User: Which surface of the target does this antibody Fv cover? The target is the ligand-binding domain of an AsnC/Lrp-family transcription regulator from the Streptomyces violaceusniger group.
Target sequence: MIHAVVLISVRDESAIGAVARRVETSVHVNYVQAVRGSYNVMALVNVASHAELAFLTGIECERTEGVKDIVTHIVSCSLEGCACEPELGWLFRD
Starting binder, heavy (H:) and light (L:) chains: VH: EVQLVESGGGLVQPGGSLRLSCAASGYTSKIYEINWVRQAPGKGLEWVGDINIFFGFTNYNQNFKDRFTISRDKSKNTAYLQMNSLRAEDTAVYYCARELRGKYDRDLTFYWGQGTLVTVSS VL: DIQMTQSPSSLSASVGDRVTITCRASESVSDDLFVDLNWFQQKPGKAPKLLIYSASNLQSGVPSRFSGSGSGTDFTLTISSLQPEDFATYYCHQDWGLDWAFGQGTKVEIK

Computed backbone of the complex, before any changes:
Amino acid sequence: MIHAVVLISVRDESAIGAVARRVETSVHVNYVQAVRGSYNVMALVNVASHAELAFLTGIECERTEGVKDIVTHIVSCSLEGCACEPELGWLFRD
Amino acid sequence: EVQLVESGGGLVQPGGSLRLSCAASGYTSKIYEINWVRQAPGKGLEWVGDINIFFGFTNYNQNFKDRFTISRDKSKNTAYLQMNSLRAEDTAVYYCARELRGKYDRDLTFYWGQGTLVTVSS
Amino acid sequence: DIQMTQSPSSLSASVGDRVTITCRASESVSDDLFVDLNWFQQKPGKAPKLLIYSASNLQSGVPSRFSGSGSGTDFTLTISSLQPEDFATYYCHQDWGLDWAFGQGTKVEIK
């Protein structure tokens, strides 16, 4: 099982709601948060392979109307099941 | 069973400061948001802002951004509302609330605390 | 920021009346798949209670006399036959995107 944080930017702030809700429909997505900043939607995903991750990010997310750009960070453990905070510390630096 | 308990309300003078707490308990994920909502006597509900307990991301109603700060202690599952430069119009019951949404809008549940009263008066 | 406007601000009605409350959002809170518009009931001294979610879905335990409709920016809450326990204040609420927003409330009073 591969755990990743997918960061999505939108072309227009008016698209944040629609993008967040559409990304939330994927069976691979466990959590979605709308955020303010360089990225606008954060998704926590679990996939069985790198091929599934590429499908999720390239087809399901990138092809969603309003998406400008996607960045993916693979993490070593499930955010629900362990203390992954140190691995994600760079997300909270401002 | 999710429960939210606000505390820290009371009487404070204009220009003063007060910190409210919202303690969350019950069966739930480690990753969730807590919202602060206030209601002045005889007035409507007003969203103040929110925080993600796990990540710490915040969003604010612009009317409060310069005087109110939302923070959390992840280990205690507690959100805080720090209110500064308080005015009489900040007198309200302050609620914390959590939205829990099922997949594909099949279920939506809101959990509310019982509220804590803040009175700003000379 | 999405702003929510309810109409009317208050109304007086009798038991058995049909009551209609409208809510208008400054921007769309829906698309072709989702609608993030909810209705709350609040009685004095109590926290709000969810009645309707996603514009039209009746929350468990809420009487079938409550119904909701609408999409995009225009939404309606209807009480088909007002009961004594329905005298309360009603709020529309949106949770589309980054922020929450509430309408100003509609107070339903006994005529």

Expert: It covers a surface with two characters. One side is greasy: target Val35, Met42, Leu44, Leu79 and Phe92, with Tyr31 and Gln33 beside them, lies mostly under the heavy chain's CDR-H1 and CDR-H2. The other is rich in positive charge: target Arg21 and Arg22 on a helix, and Arg36 nearby, face CDR-H3 and the light chain, which bring several aspartates. Numbering runs sequentially along each chain. All poses and outcomes here are computed by a structure prediction model; no assay has measured any of this binding.

User: Round one is H:I31L. H:Ile31, in CDR-H1, packs against target Tyr31 and Leu79. Is the variant predicted to strengthen or weaken binding?

Expert: Neither; predicted binding stays about the same, so the best design so far is unchanged. H:Leu31 still packs on target Tyr31, but touches Leu44 and Glu80 instead of Leu79. Probably one greasy side chain simply does the job of another of similar size.

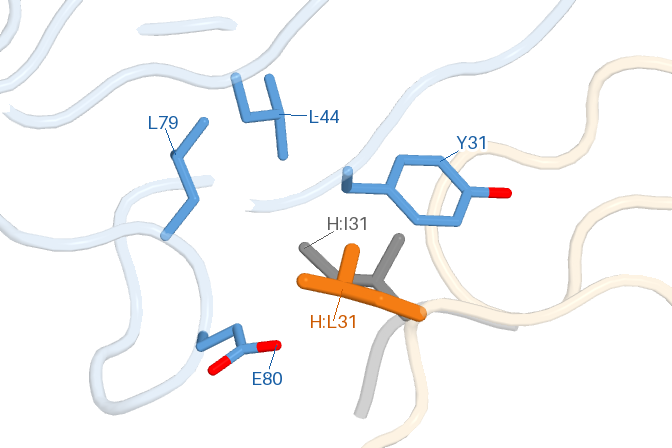
H:I31L, with the old side chain in gray, the new one in orange and target Tyr31, Leu44, Leu79 and Glu80 in blue. These views use one predicted model apiece and draw its polar contacts as dashes; the text follows the consensus of the predictions, so the two can differ.

User: Next, H:G56Y + L:D99E. H:Gly56, in CDR-H2, has no steady contact with the target, while L:Asp99, in CDR-L3, forms a salt bridge with target Arg36. True or false: the binder no longer binds as well as the best design so far?

Expert: False; it is predicted to bind just as well, and the best design stays as it was. H:Tyr56 now packs on target Arg93, and L:Glu99 keeps the salt bridge with Arg36. The second is easy to rationalise, since glutamate carries the same charge as aspartate. The new tyrosine contact brings no visible gain.

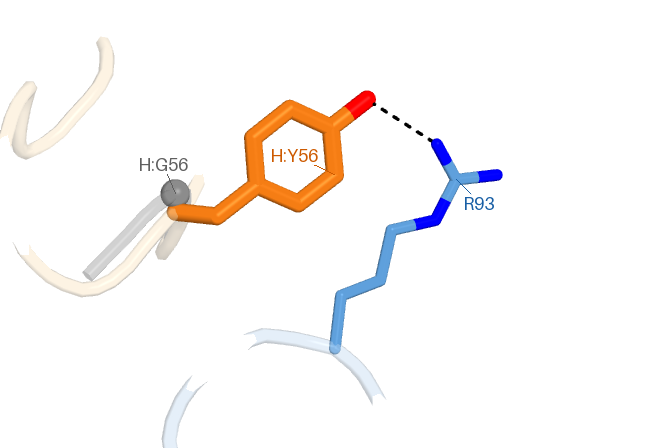
H:G56Y beside target Arg93.

User: Round three is H:E33K + H:T109S. H:Glu33, in CDR-H1, hydrogen-bonds to target Gln33 and packs on it. H:Thr109, in CDR-H3, has no steady contact. How would you characterise the impact on the bound state?

Expert: The bound state is predicted to be stabilised, and both substitutions carry forward into the new best design so far. Oddly, the contacts don't explain it. H:Lys33 still packs on target Gln33 but without the hydrogen bond, H:Ser109 touches nothing, and H:Ile31 loses Leu79. Nor can the gain be assigned to either substitution alone.

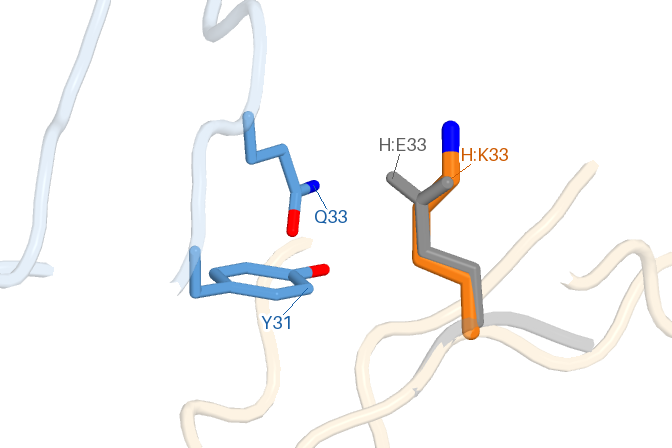
H:E33K beside target Tyr31 and Gln33.

User: Now L:D99I, which replaces the aspartate that pairs with target Arg36. Does it compromise binding relative to the best design so far?

Expert: Yes, it is predicted to compromise it, and it is not kept. L:Ile99 makes no steady contact with the target. The likely reason is charge: isoleucine has none to offer Arg36.

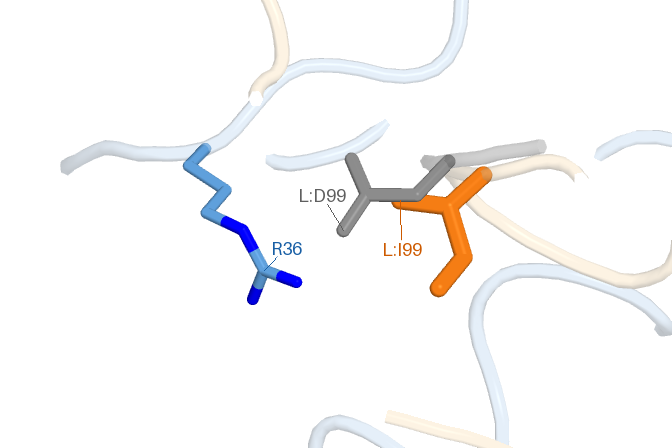
L:D99I beside target Arg36.

User: Then H:F57N. H:Phe57, in CDR-H2, packs on target Gln33, Val35, Met42 and Phe92. Is this variant predicted to strengthen or weaken binding?

Expert: Predicted to weaken it, by a large margin, so it is dropped. The model no longer places the complex with confidence, so new contacts can't be read from it. Asparagine is smaller and polar, probably a poor substitute for phenylalanine against such a greasy patch.

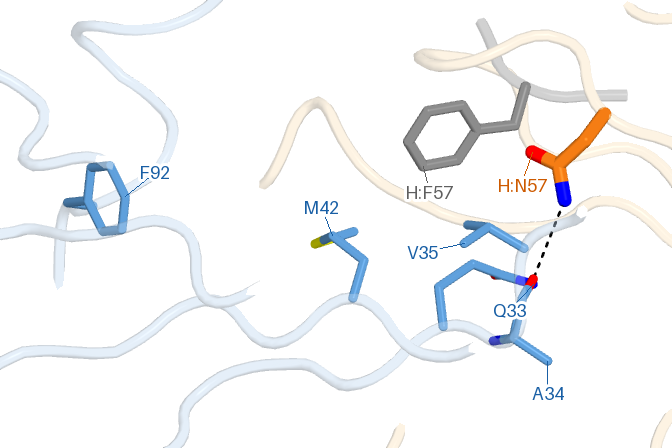
H:F57N beside target Gln33, Ala34, Val35, Met42 and Phe92.

User: Round six is L:F34D. L:Phe34, in CDR-L1, lies against target Arg21, Arg22 and Thr25. True or false: the binder no longer binds as well as the best design so far?

Expert: True; it is predicted to bind far less well, and the best design stands. L:Asp34 touches only target Arg21, and no salt bridge appears despite the opposite charges. Elsewhere, H:Lys103 loses its hydrogen bond to the backbone of Glu24, and L:Trp96 loses Gly17. The lost bulk of the phenylalanine ring seems the likeliest cause.

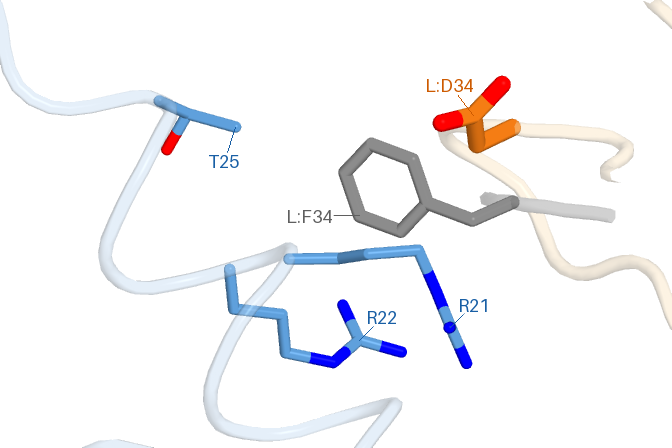
L:F34D beside target Arg21, Arg22 and Thr25.

User: What about H:F54E + L:F34S? H:Phe54, in CDR-H2, only grazes target Leu79; L:Phe34 is the same ring as before. How would you characterise the impact on the bound state?

Expert: The bound state is predicted to be destabilised, and neither substitution is kept. H:Glu54 sits at the fringe of target Cys82, Ala83 and Cys84, while L:Ser34 reaches only Arg21. H:Arg72 gains a salt bridge with Glu85, but L:Asp31 loses its own with Arg22. Serine's small size may well hurt at position 34, though the pair can't be separated.

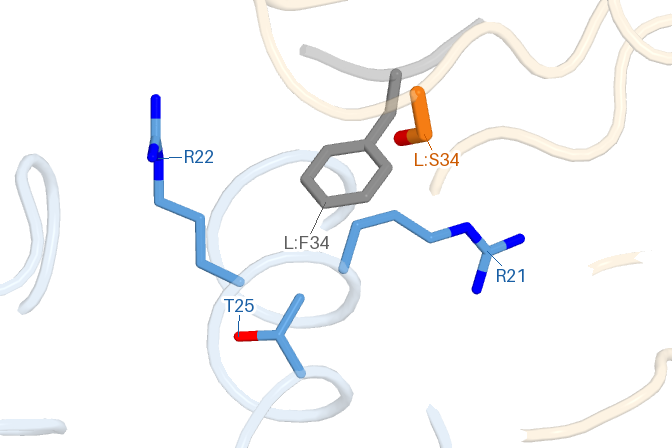
L:F34S beside target Arg21, Arg22 and Thr25.

User: Back to H:Phe57, packed against target Gln33, Val35, Met42 and Phe92, this time with H:F57I. Does it compromise binding relative to the best design so far?

Expert: No, it is predicted to match it, though it doesn't replace it. H:Ile57 keeps target Val35 and Phe92 but gives up Gln33 and Met42. H:Ile31 regains Leu79, and L:Asp1 forms a salt bridge with Arg36. Set beside asparagine, this suggests the position needs a greasy side chain more than an aromatic one.

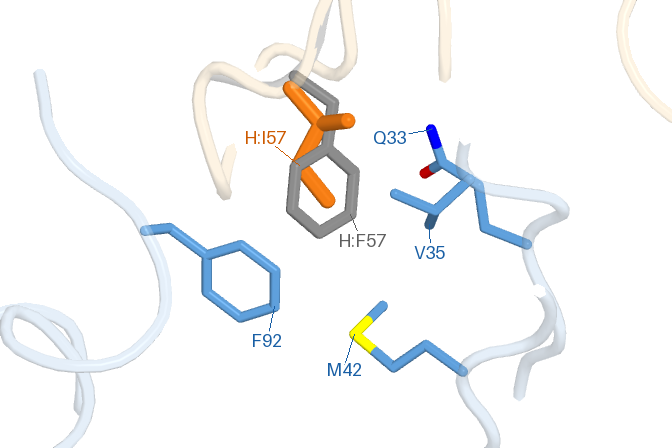
H:F57I beside target Gln33, Val35, Met42 and Phe92.

User: Round nine is H:R101L. H:Arg101, in CDR-H3, packs on target Arg21 even though both are positively charged. Is the variant predicted to strengthen or weaken binding?

Expert: Predicted to weaken it, so the arginine stays. H:Leu101 packs on target Tyr31 instead, and both L:Leu33 and L:Phe34 lose their contact with Arg22. Removing a like charge might have been expected to help; perhaps the long arginine's packing is worth more than the repulsion costs.

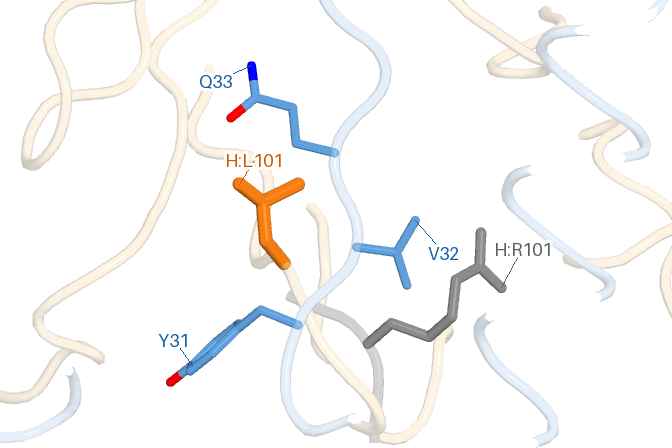
H:R101L, the old binder laid onto the new pose, with target Tyr31, Val32 and Gln33.

User: Next is H:D107G. H:Asp107 is in CDR-H3 but has no steady contact with the target. True or false: the binder no longer binds as well as the best design so far?

Expert: False; it is predicted to bind better, and H:Gly107 joins the best design so far. The glycine touches nothing either. The one gain is a salt bridge between L:Asp1 and target Arg36, but that also appeared with H:F57I without any predicted benefit. The contacts leave this improvement unexplained.

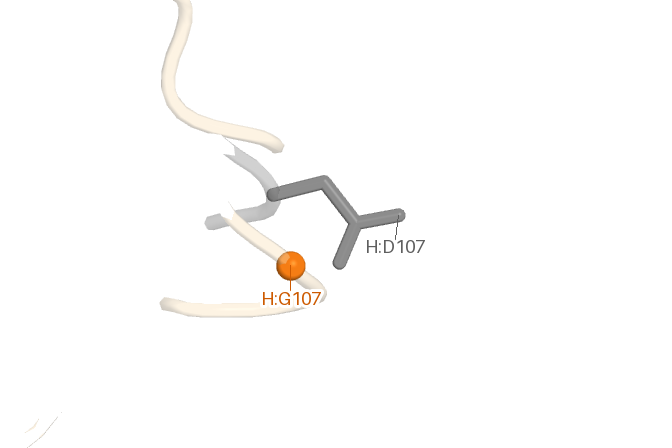
H:D107G, with no target residue close enough to be drawn.

User: Now L:L33D. L:Leu33, in CDR-L1, packs on target Arg22. How would you characterise the impact on the bound state?

Expert: The bound state is predicted to be unaltered, and the best design stays put. L:Asp33 still packs on target Arg22 and adds a salt bridge with it. Against that, L:Asp32 loses its salt bridge with Arg22, L:Asp1 loses Arg36, and L:Trp96 loses Arg21. One acid may simply be taking over from another.

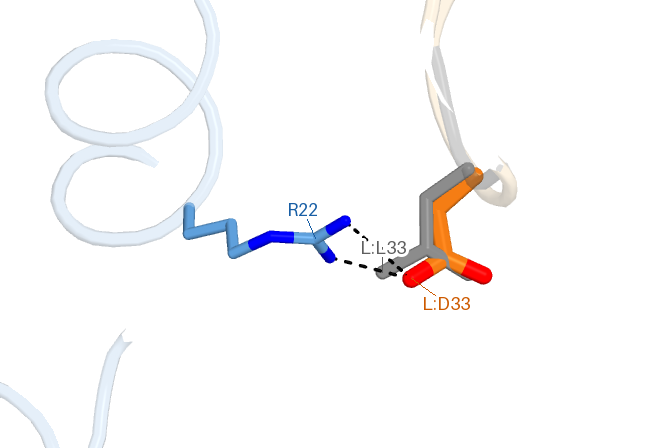
L:L33D beside target Arg22.

User: Round twelve returns to the salt bridge with target Arg36, with L:D99L. Does it compromise binding relative to the best design so far?

Expert: Yes, it is predicted to compromise it badly, and it is set aside. L:Leu99 finds no steady contact. H:Phe54 picks up target Glu85, but it and H:Phe55 both lose Leu79, and H:Ser29 loses a hydrogen bond to Glu80. As with isoleucine, an uncharged side chain probably cannot stand in for the acid.

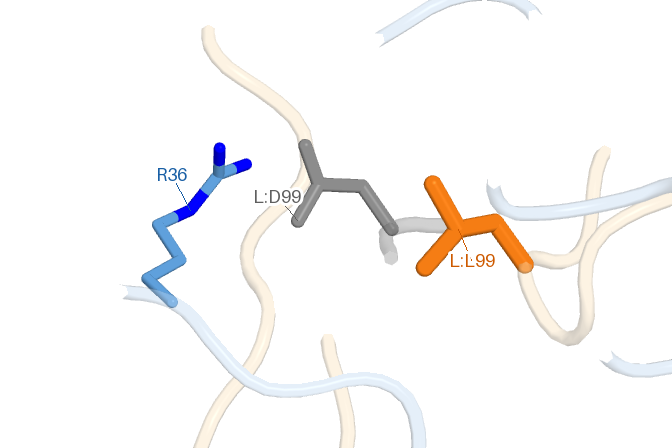
L:D99L beside target Arg36.

User: Then H:G56F + H:D105T. H:Gly56 sits at the edge of target Arg93, and H:Asp105, in CDR-H3, has a salt bridge with Arg21. Is the variant predicted to strengthen or weaken binding?

Expert: Predicted to weaken it; neither substitution is kept. H:Phe56 packs on target Phe92, Arg93 and Asp94, but H:Thr105 has no steady contact. H:Ser29 loses Glu80, while H:Phe55 and H:Phe57 lose their contacts with Arg93. Losing the charge at 105 could be to blame, but the ring at 56 could be too.

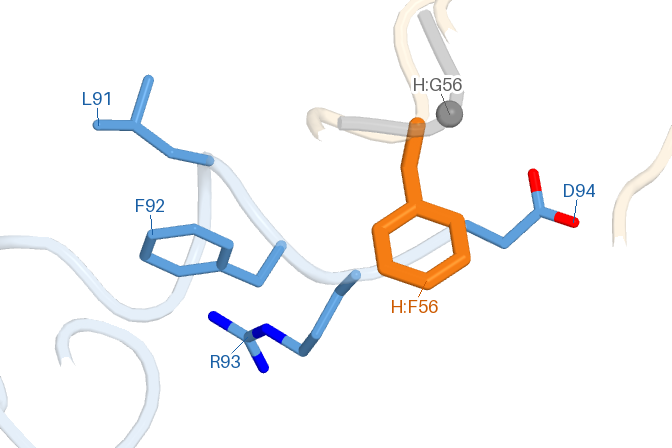
H:G56F beside target Leu91, Phe92, Arg93 and Asp94.

User: Round fourteen is H:N52S. H:Asn52, in CDR-H2, hydrogen-bonds to target Tyr31 and Gln33. True or false: the binder no longer binds as well as the best design so far?

Expert: True; it is predicted to bind far less well, so the asparagine remains. H:Ser52 only skims target Tyr31 and Gln33, with no hydrogen bond to either. H:Ile31 gains Leu44, but H:Phe55 and H:Phe57 lose Arg93, and L:Asp1 loses Arg36. Serine is polar too, but probably too short here.

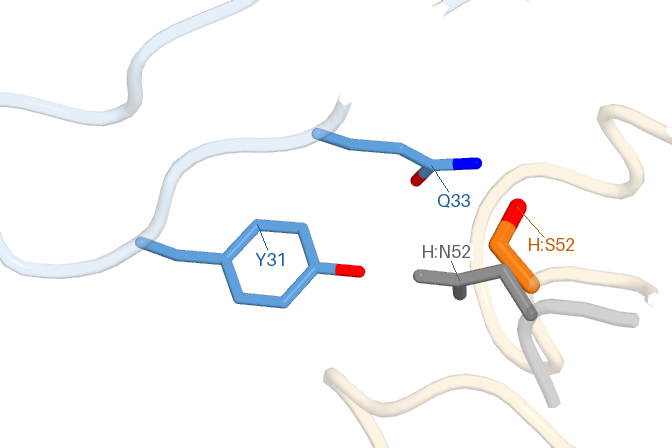
H:N52S beside target Tyr31 and Gln33.

User: Now H:G102N + H:G107K, both in CDR-H3 and neither in steady contact with the target. How would you characterise the impact on the bound state?

Expert: The bound state is predicted to be unaltered, and the best design is retained. The new side chains touch nothing, but their neighbours shift. H:Arg101 and H:Asp105 lose target Arg21, and H:Tyr104 loses Thr25. In return, H:Asn52 packs on Gln33 and H:Arg106 forms a salt bridge with Glu24, though it also sits near the like-charged Arg21. These gains and losses may roughly cancel.

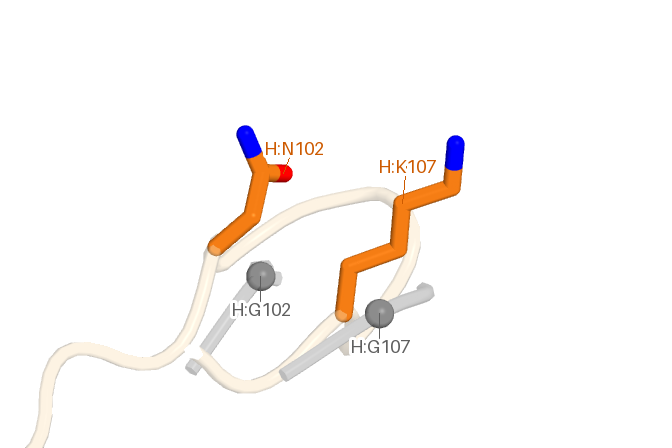
H:G102N + H:G107K, with no target residue close enough to be drawn.

User: The last is H:Y104G + L:D36T. H:Tyr104, in CDR-H3, packs on target Thr25; L:Asp36, in CDR-L1, packs on Arg21 and forms a salt bridge with it. Does this compromise binding relative to the best design so far?

Expert: Yes, it is predicted to compromise it, and neither substitution is kept. H:Gly104 has no steady contact, and L:Thr36 packs on target Arg21 without a charge to pair with it. The backbone of L:Asp95 gains a hydrogen bond to Arg21, but H:Arg101 and H:Asp105 lose that residue and L:Asp1 loses Arg36. Lost bulk and lost charge are both plausible causes, and the round can't separate them.

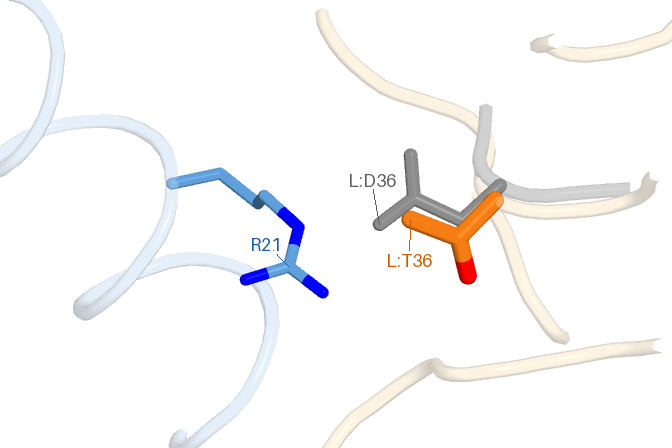
L:D36T beside target Arg21.

User: So which design stands at the end?

Expert: The starting binder with H:E33K + H:T109S + H:D107G, predicted to bind far better than the start. Its modelled interface keeps the aspartates facing the target's arginines and the CDR-H2 phenylalanines on the greasy patch. It also shows H:Arg72 in a salt bridge with target Asp94.
Final binder, heavy and light chains: VH: EVQLVESGGGLVQPGGSLRLSCAASGYTSKIYKINWVRQAPGKGLEWVGDINIFFGFTNYNQNFKDRFTISRDKSKNTAYLQMNSLRAEDTAVYYCARELRGKYDRGLSFYWGQGTLVTVSS VL: DIQMTQSPSSLSASVGDRVTITCRASESVSDDLFVDLNWFQQKPGKAPKLLIYSASNLQSGVPSRFSGSGSGTDFTLTISSLQPEDFATYYCHQDWGLDWAFGQGTKVEIK

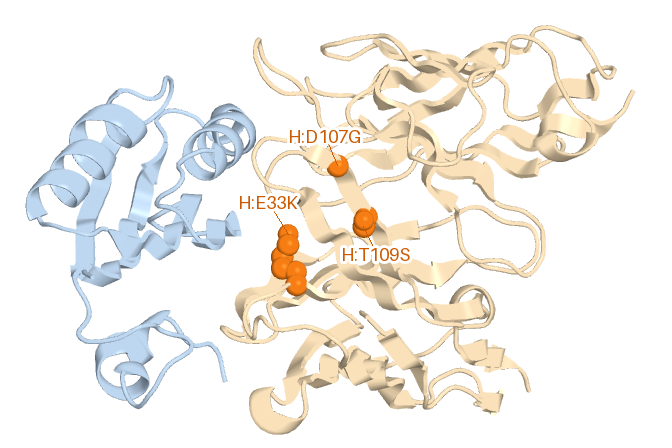
The whole final complex, target in pale blue and binder in pale orange, with the side chains that differ from the start as orange spheres.

User: What does this target want from a binder?

Expert: On the greasy side, the predictions favor a hydrophobic side chain at H:57, where phenylalanine and isoleucine do equally well and asparagine fails badly. H:31 accepts isoleucine or leucine. Between them, H:52 favors asparagine, whose hydrogen bonds to target Tyr31 and Gln33 serine does not reproduce.

On the charged side, L:99 favors an acid opposite target Arg36. Glutamate held level, albeit alongside another substitution, while isoleucine and leucine both cost binding. L:34 favors the bulk of phenylalanine against the arginines; an acid there is no replacement. L:33 is more forgiving, taking leucine or aspartate. H:101 favors arginine over leucine, despite the like charge nearby.

Some lessons stay tentative. Acids at H:105 and L:36 suit target Arg21, but each was replaced only in company, and the H:105 salt bridge was once lost at no predicted cost. A large ring at H:56 gains contacts without any demonstrated benefit. The improvements at H:33 and H:107 are worth keeping, with H:T109S carried along, but their cause is unclear: more contacts did not always mean better predicted binding.

What to avoid, then, is a small polar residue in the greasy patch, an uncharged one opposite Arg36, or a small or acidic one in place of L:Phe34.